Researcher: An arginine sits in one strand of this site, just ahead of an alanine, a glutamate and a lysine. The target is a peptidase inhibitor family I36 protein from Streptomycetaceae, and the binder is a nanobody.

Target: MTETTGNAPKDCPDGLVCFYEDPEYTKLVRAEKPVVGNCVTLSAFTSVFNHSKETITVFDSDKGCWGDEKTVNANSGVSKLSFKSYSYKVQDD

Starting nanobody: QVQLQESGGGLVQAGGSLRLSCAVSGIILSLYYTYWYRQAPGKQRELVAIILPDGRTIYADSAKGRFTISRDNTKNTVYLQMDNLKPEDTAVYYCNALDDNGQYWGQGTQVTVSS

Backbone model:
């Protein structure tokens, strides 16, 4: 798995976090402004680009933010998660 | 009260076109991220298109080249123009508006594409 601070995918505008079914930011399944608060569950994703200013954590559970996790810093992405993920939340301070 | 109401769905033959509308009251759409999602029976809800407050648009791969999202700020309405429809586009289509405080969903409109 690889976290990068390189160019954001063209389909991931500034300010959003973007989730992709396939590795290497392929097959966009969700893009949204990350909001501090509750766990967000979504369709399975295997890559993520965080084009926002927030730090987020992604998780392998579809029952809440549990299990294996990976932190994704602002303006960075993971081109291939080591686990299929189903949820995220904004990291608290 | 915020209300989103989808319309424009229906039965159409493959290769045909439909234009969905999402009429909104209670908020000013140009201040919100507005989405079209769809959900087919037995499948998870999937993204179709987004229009940002500044007017930029984003499309899921399944929609690129065939669907166009747009917004009419004077009517506070978001549209989804769907061209070259395929049976796999059959689903209930939902509009969704999102800001910092939360999100608002419509009730959905059925689109059925026959082969």
């Amino acid at each position: 798995m690889t976290e990068t601070t390189g160019n954001a995918p063209k389909d991931c505008p500034d300010g959003l976090v973007c989730f992709y079914e396939d590795p290497e930011y392929t097959k966009l399944v969700r893009a949204e402004k990350p909001v501090v608060g509750n766990c967000v569950t979504l369709s399975a994703f295997t890559s993520v680009f965080n084009h926002s200013k927030e730090t987020i954590t992604v998780f392998d559970s579809d029952k809440g933010c549990w299990g294996d996790e990976k932190t994704v810093n602002a303006n960075s992405g993971v081109s291939k998660l080591s686990f299929k993920s189903y949820s995220y939340k904004v990291q608290d301070d | 009260q915020v209300q989103l109401q989808e319309s424009g769905g229906g039965l159409v033959q493959a290769g045909g076109s439909l234009r969905l509308s999402c009429a909104v009251s209670g908020i000013i759409l140009s201040l919100y991220y507005t989405y079209w999602y769809r959900q087919a029976p037995g499948k998870q809800r999937e993204l179709v298109a987004i229009i940002l407050p500044d007017g930029r648009t984003i499309y899921a791969d399944s929609a690129k080249g065939r669907f166009t999202i747009s917004r009419d700020n004077t009517k506070n309405t978001v549209y989804l123009q769907m061209d070259n429809l395929k049976p796999e586009d059959t689903a209930v289509y939902y509009c969704n508006a999102l800001d910092d405080n939360g999100q608002y969903w419509g009730q959905g409109t059925q689109v059925t594409v026959s082969s």

Where does it sit?

Modeller: Every structure and outcome here is a model's prediction, plausible but untested by experiment. Numbering is sequential along each chain, with no antibody scheme. The nanobody lies across the target's Val29 to Glu32 strand and nearby loops, which carry Asp11, Pro13, Leu16, Leu28 and Lys33. We compare each design with the reference, the best so far, beginning with the starting nanobody.

Researcher: What do D99S and D100N do in CDR3?

Modeller: They are predicted to diminish binding. Binder Asp99 has no stable contact, but Asp100 forms a salt bridge with target Lys33. Neutral asparagine cannot supply that charge pairing, which may be why the model finds no reliable placement.

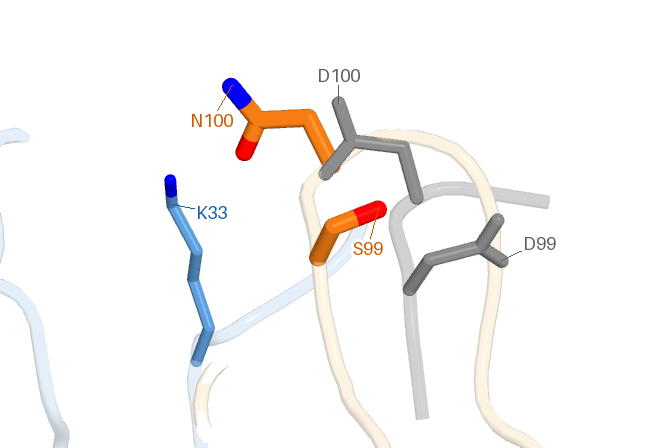
D99S and D100N near target Lys33, with old side chains gray, new ones orange and target residues blue. Dashes in these pictures mark polar contacts in a single prediction; a bond that most other predictions lack is treated as absent in the text.

Researcher: And I58T with Y59L, in CDR2?

Modeller: That design is less likely to bind, by the model. Binder Ile58 rests against target Asp11 and Pro13, while Tyr59 only grazes target Leu28. No convincing complex emerges. Threonine keeps isoleucine's branching but offers the proline less nonpolar surface, a possible cost.

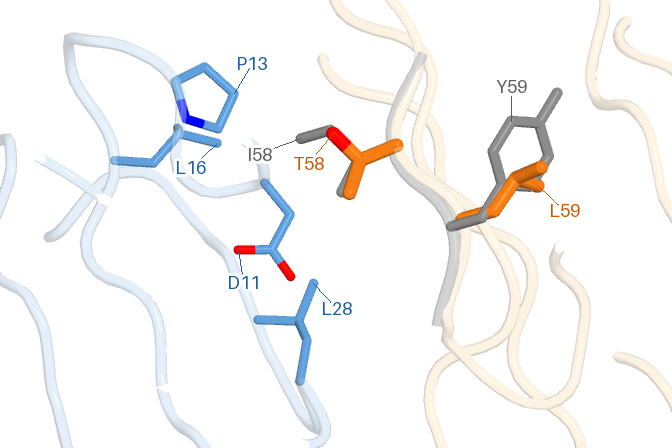
I58T and Y59L overlaid on the reference pose, with target Asp11, Pro13, Leu16 and Leu28.

Researcher: How about tyrosines in CDR2 and CDR3, L52Y and D100Y?

Modeller: The calculation disfavors them. Binder Leu52 lies against target Pro13, where a ring needs different space, and Tyr100 lacks the charge to pair with target Lys33. The pose is uncertain, and either substitution could be responsible.

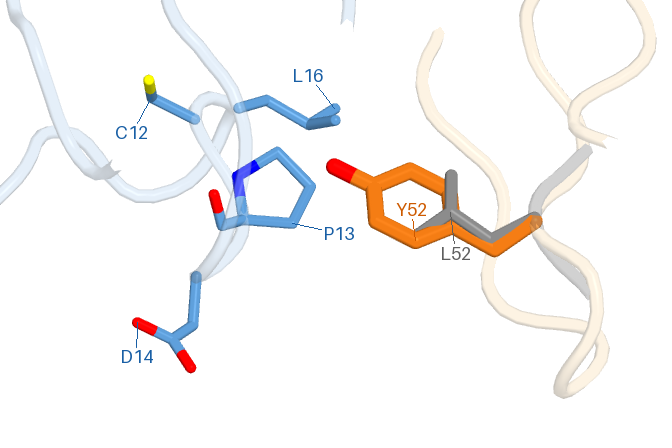
L52Y overlaid on the reference pose, with target Pro13, Asp14 and Leu16.

Researcher: What happens in CDR1 with Y33P and Y35R?

Modeller: A weaker binder is expected. The binder's Tyr33 leans on target Leu16, and its Tyr35 on target Glu32. Arginine could in principle pair with that glutamate, but both aromatic rings go and proline constrains the backbone. The model cannot settle on a pose.

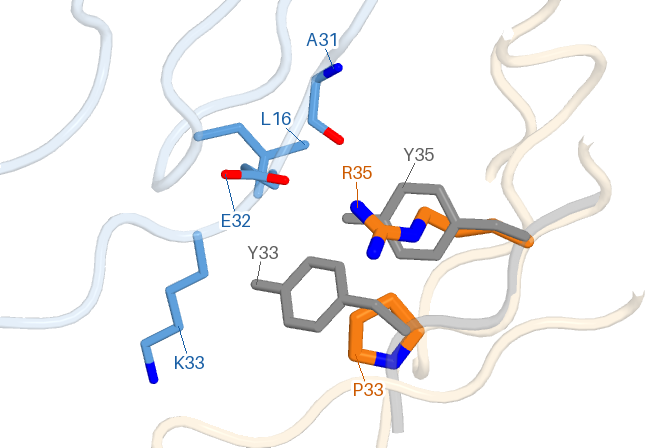
Y33P and Y35R overlaid on the reference pose, with target Leu16, Glu32 and Lys33.

Researcher: Y33K together with I58Y?

Modeller: This pair is disfavored by the calculation. Lysine brings a charge to the position facing target Leu16, and tyrosine adds bulk where binder Ile58 meets target Asp11 and Pro13. Without a dependable pose, these remain possible explanations only.

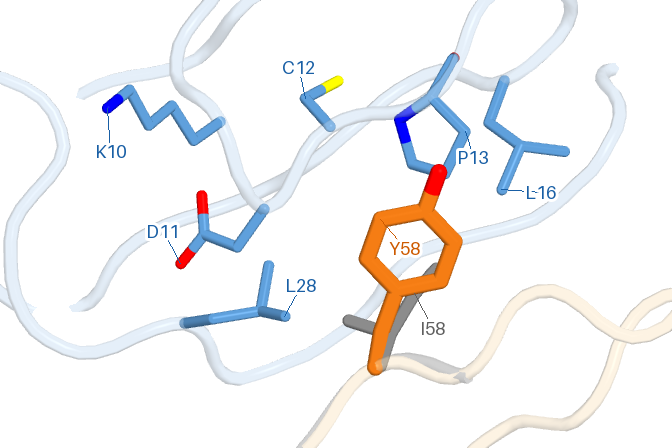
I58Y overlaid on the reference pose, with target Asp11, Pro13 and Leu16.

Researcher: What about Y33F with L98A in CDR3?

Modeller: They are predicted to boost binding greatly. Binder Phe33 keeps the contact with target Leu16, while position 98 goes from brushing target Lys33 to brushing target Arg30. The pose shifts: binder Tyr35 now lies against Arg30, and framework Tyr37 hydrogen bonds to Arg30 and the target's Val29 backbone. Dropping a hydroxyl, shrinking the leucine, or both may let the nanobody settle onto the strand. This becomes the reference.

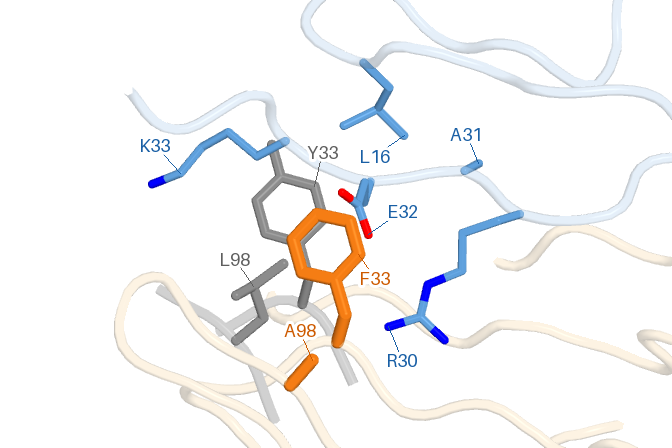
Y33F and L98A with target Leu16, Arg30, Glu32 and Lys33.

Researcher: From there, what do F33L and L52S give?

Modeller: A much weaker binder, by prediction. In the reference, binder Phe33 presses on target Leu16, and Leu52 now just reaches it too. Both replacements are smaller and serine is polar, so that leucine probably loses cover. No trustworthy pose results.

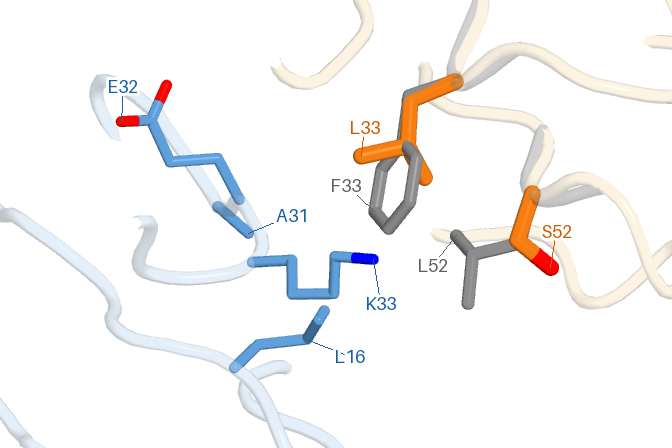
F33L and L52S overlaid on the reference pose, with target Leu16, Ala31 and Glu32.

Researcher: And asparagine at both positions, F33N and L52N?

Modeller: The calculation strongly disfavors that, and the placement is again unresolved. Amides seek hydrogen bonds, which the side chain of target Leu16 cannot offer, so they seem poor substitutes for the nonpolar pair.

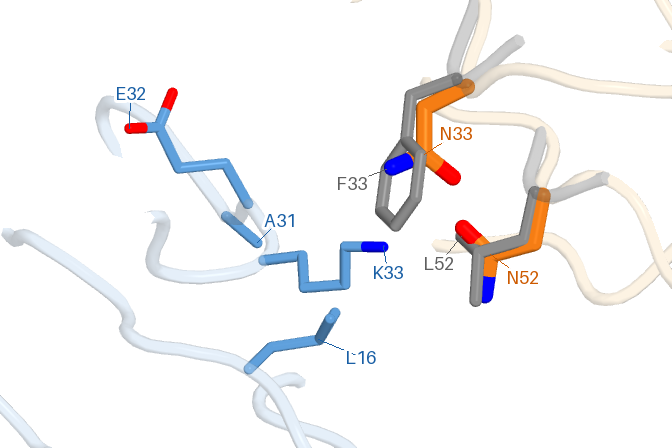
F33N and L52N overlaid on the reference pose, with target Leu16, Ala31 and Glu32.

Researcher: How do I50V and L52A fare in CDR2?

Modeller: By the model, the design is far less likely to bind. Binder Ile50 sits against target Ala31, whose short side chain leaves its partner to do the reaching. Trimming both Ile50 and Leu52 may leave a gap there and beside target Leu16, though no firm pose shows it.

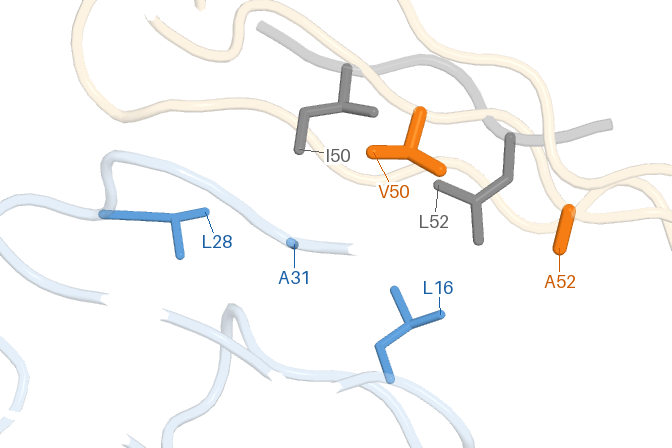
I50V and L52A with target Leu16, Leu28 and Ala31.

Researcher: What of I50L, plus N96Q at the base of CDR3?

Modeller: Predicted binding falls sharply. Binder Leu50 leaves target Ala31 and only skims Pro13 and Leu16, while Gln96 loses the hydrogen bond that Asn96 makes to target Arg30. In the shifted pose, binder Tyr35 gives up Arg30 and its hydrogen bond to the Ala31 backbone, and binder Tyr37 moves its backbone bond from Val29 to Ala31. New framework contacts, including binder Leu47's backbone bond to Val29, apparently do not compensate. Branching and length seem to matter even when the chemistry is conserved.

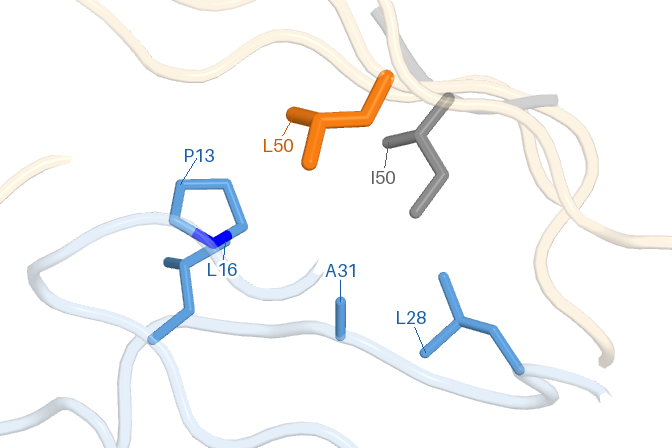
I50L with target Pro13, Leu16, Leu28 and Ala31.

Researcher: Y35V with D100S?

Modeller: This is expected to be a far weaker binder. Valine has neither binder Tyr35's ring for target Arg30 nor its hydroxyl for the Ala31 backbone. Serine cannot reproduce binder Asp100's salt bridge to target Lys33, and may miss its contact with target Val35. The model cannot place the design with confidence.

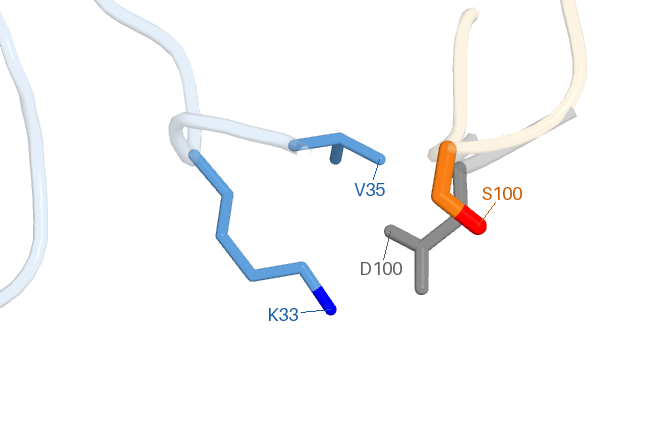
D100S overlaid on the reference pose, with target Lys33 and Val35.

Researcher: What follows from F33H and I58V?

Modeller: They are predicted to diminish binding greatly. Binder His33 still meets target Leu16, and Val58 still meets Asp11 and Pro13, so the local contacts explain little. However, the nanobody shifts, losing Tyr35's contacts with target Arg30 and Ala31 and Tyr37's bond to the Val29 backbone. Binder Asp61 gains contacts with target Lys27 and Leu28, but binder Arg45 approaches Arg30, a likely repulsion.

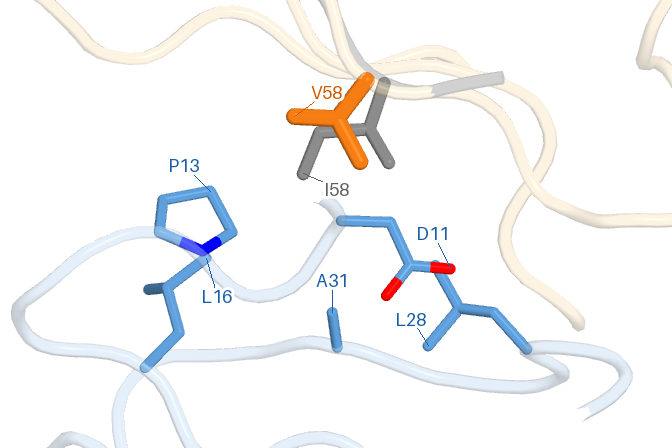
I58V with target Asp11, Pro13, Leu16 and Leu28.

Researcher: And F33M with Y35D?

Modeller: The model makes binding much less likely and offers no secure pose. Methionine is nonpolar but lacks a flat face for target Leu16. Aspartate might attract target Arg30, yet it is probably too short to replace binder Tyr35's packing there and its bond to the Ala31 backbone.

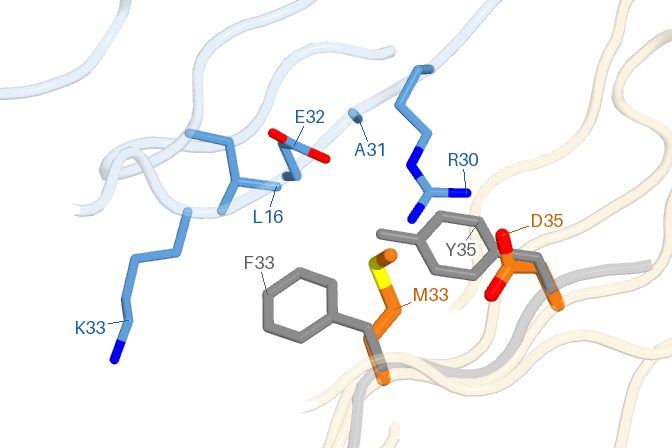
F33M and Y35D overlaid on the reference pose, with target Leu16, Arg30, Ala31 and Glu32.

Researcher: What about Y35F and I58L?

Modeller: They are disfavored by the calculation. Binder Leu58 retains target Asp11 and Pro13. Phe35, with no hydroxyl for the Ala31 backbone, lies against target Leu16 instead of Arg30. As the pose shifts, binder Tyr37 loses its bonds to Val29 and Arg30, binder Leu47 moves from Val29 to Arg30, and binder Arg45 nears that like charge. The hydroxyl may help align the nanobody, though I58L could contribute to the shift.

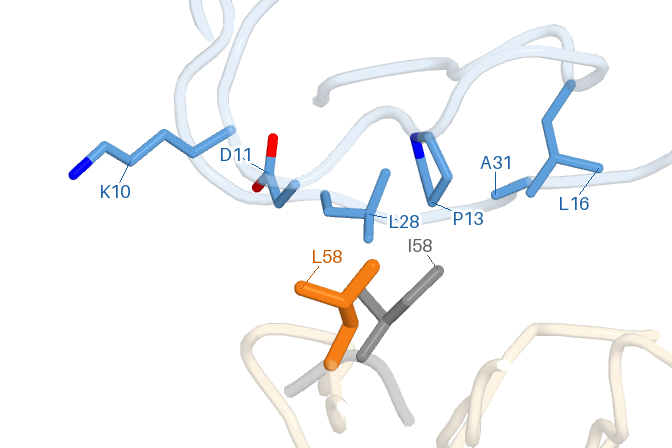
I58L with target Asp11, Pro13, Leu16 and Leu28.

Researcher: How does the model treat L29A in CDR1 with R56Y in CDR2?

Modeller: It expects a stronger binder. Binder position 29 makes no lasting contact as either residue. Arg56 only grazes target Pro13, whereas Tyr56 rests against it. Aromatic rings pair well with proline, which suggests a reason, although an indirect effect of L29A is possible. Both substitutions enter the reference.

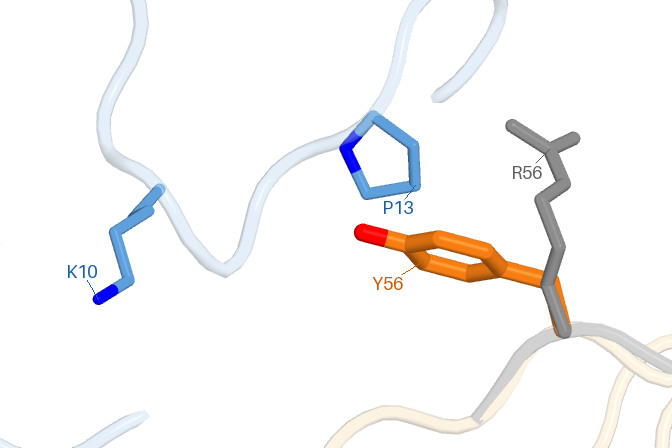
R56Y with target Lys10 and Pro13.

Researcher: What do I58F and D100V do?

Modeller: The calculation disfavors them heavily. The nanobody adopts a different pose, in which Phe58 keeps target Asp11 but loses Pro13. Binder Val100 meets target Asp14, and the contacts with Lys33 and Val35 are gone. Extra bulk, lost charge or both may be the cause.

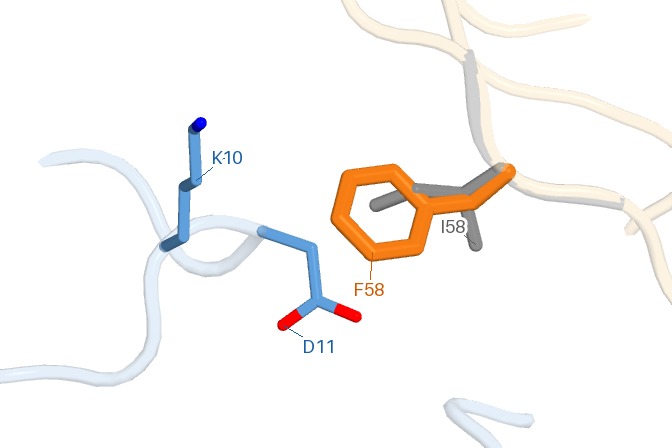
I58F with target Lys10 and Asp11, the earlier binder overlaid on the new pose.

Researcher: And F33Y with Y56R?

Modeller: Restoring these starting residues is predicted to diminish binding sharply. Binder Arg56 again makes only slight contact with target Pro13. Tyr33 keeps target Leu16, trades Glu32 for Lys33, and hydrogen bonds to the target's Asp14 backbone. The pose shifts, and binder Tyr35 loses Arg30 and Ala31 while Tyr37 loses Val29. The new bond may draw the nanobody away from its alignment on the strand, but the paired substitutions leave that unproven.

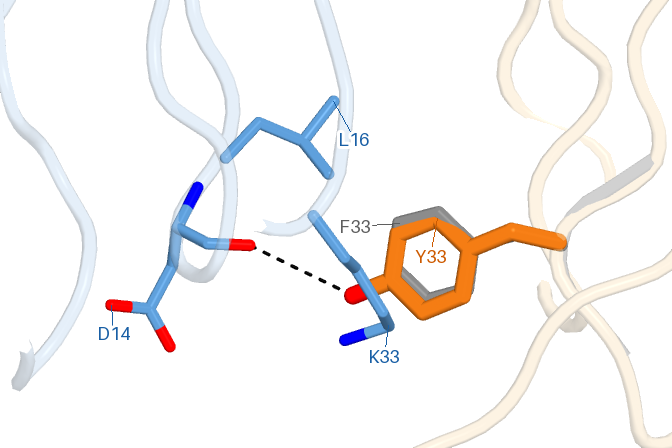
F33Y with target Asp14, Leu16 and Lys33, the earlier binder overlaid on the new pose.

Researcher: Which design is best overall?

Modeller: The one carrying L29A, Y33F, R56Y and L98A. It has a confidently modelled interface and is expected to be a far stronger binder than the start.

Final nanobody: QVQLQESGGGLVQAGGSLRLSCAVSGIIASLYFTYWYRQAPGKQRELVAIILPDGYTIYADSAKGRFTISRDNTKNTVYLQMDNLKPEDTAVYYCNAADDNGQYWGQGTQVTVSS

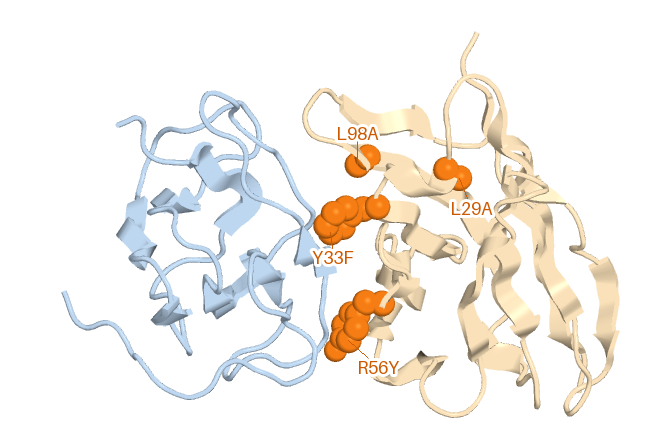
The final complex, target pale blue and binder pale orange, with side chains that differ from the start as orange spheres.

Researcher: What does this target want from a binder?

Modeller: The predictions favor hydrogen bonds along its exposed strand, with nonpolar packing alongside. Binder Tyr35 and Tyr37 supply hydroxyls to the target's Ala31 and Val29 backbones, while binder Tyr37, Asn96 and Gln103 hydrogen bond to target Arg30. Binder Asp100 provides a negative charge for target Lys33.

For packing, they favor binder Phe33 against target Leu16 and Glu32, Leu47 against Leu28 and Val29, and Ile50 against Ala31. Binder Tyr56 and Ile58 cover target Pro13, with Leu52 retained and a small residue at 98.

They disfavor designs that put polar or nonaromatic side chains at binder position 33, remove the hydroxyl at 35 or the charge at 100, reshape the isoleucines, or bring a positive charge near target Arg30. Since the substitutions all come in pairs, each single preference is an inference.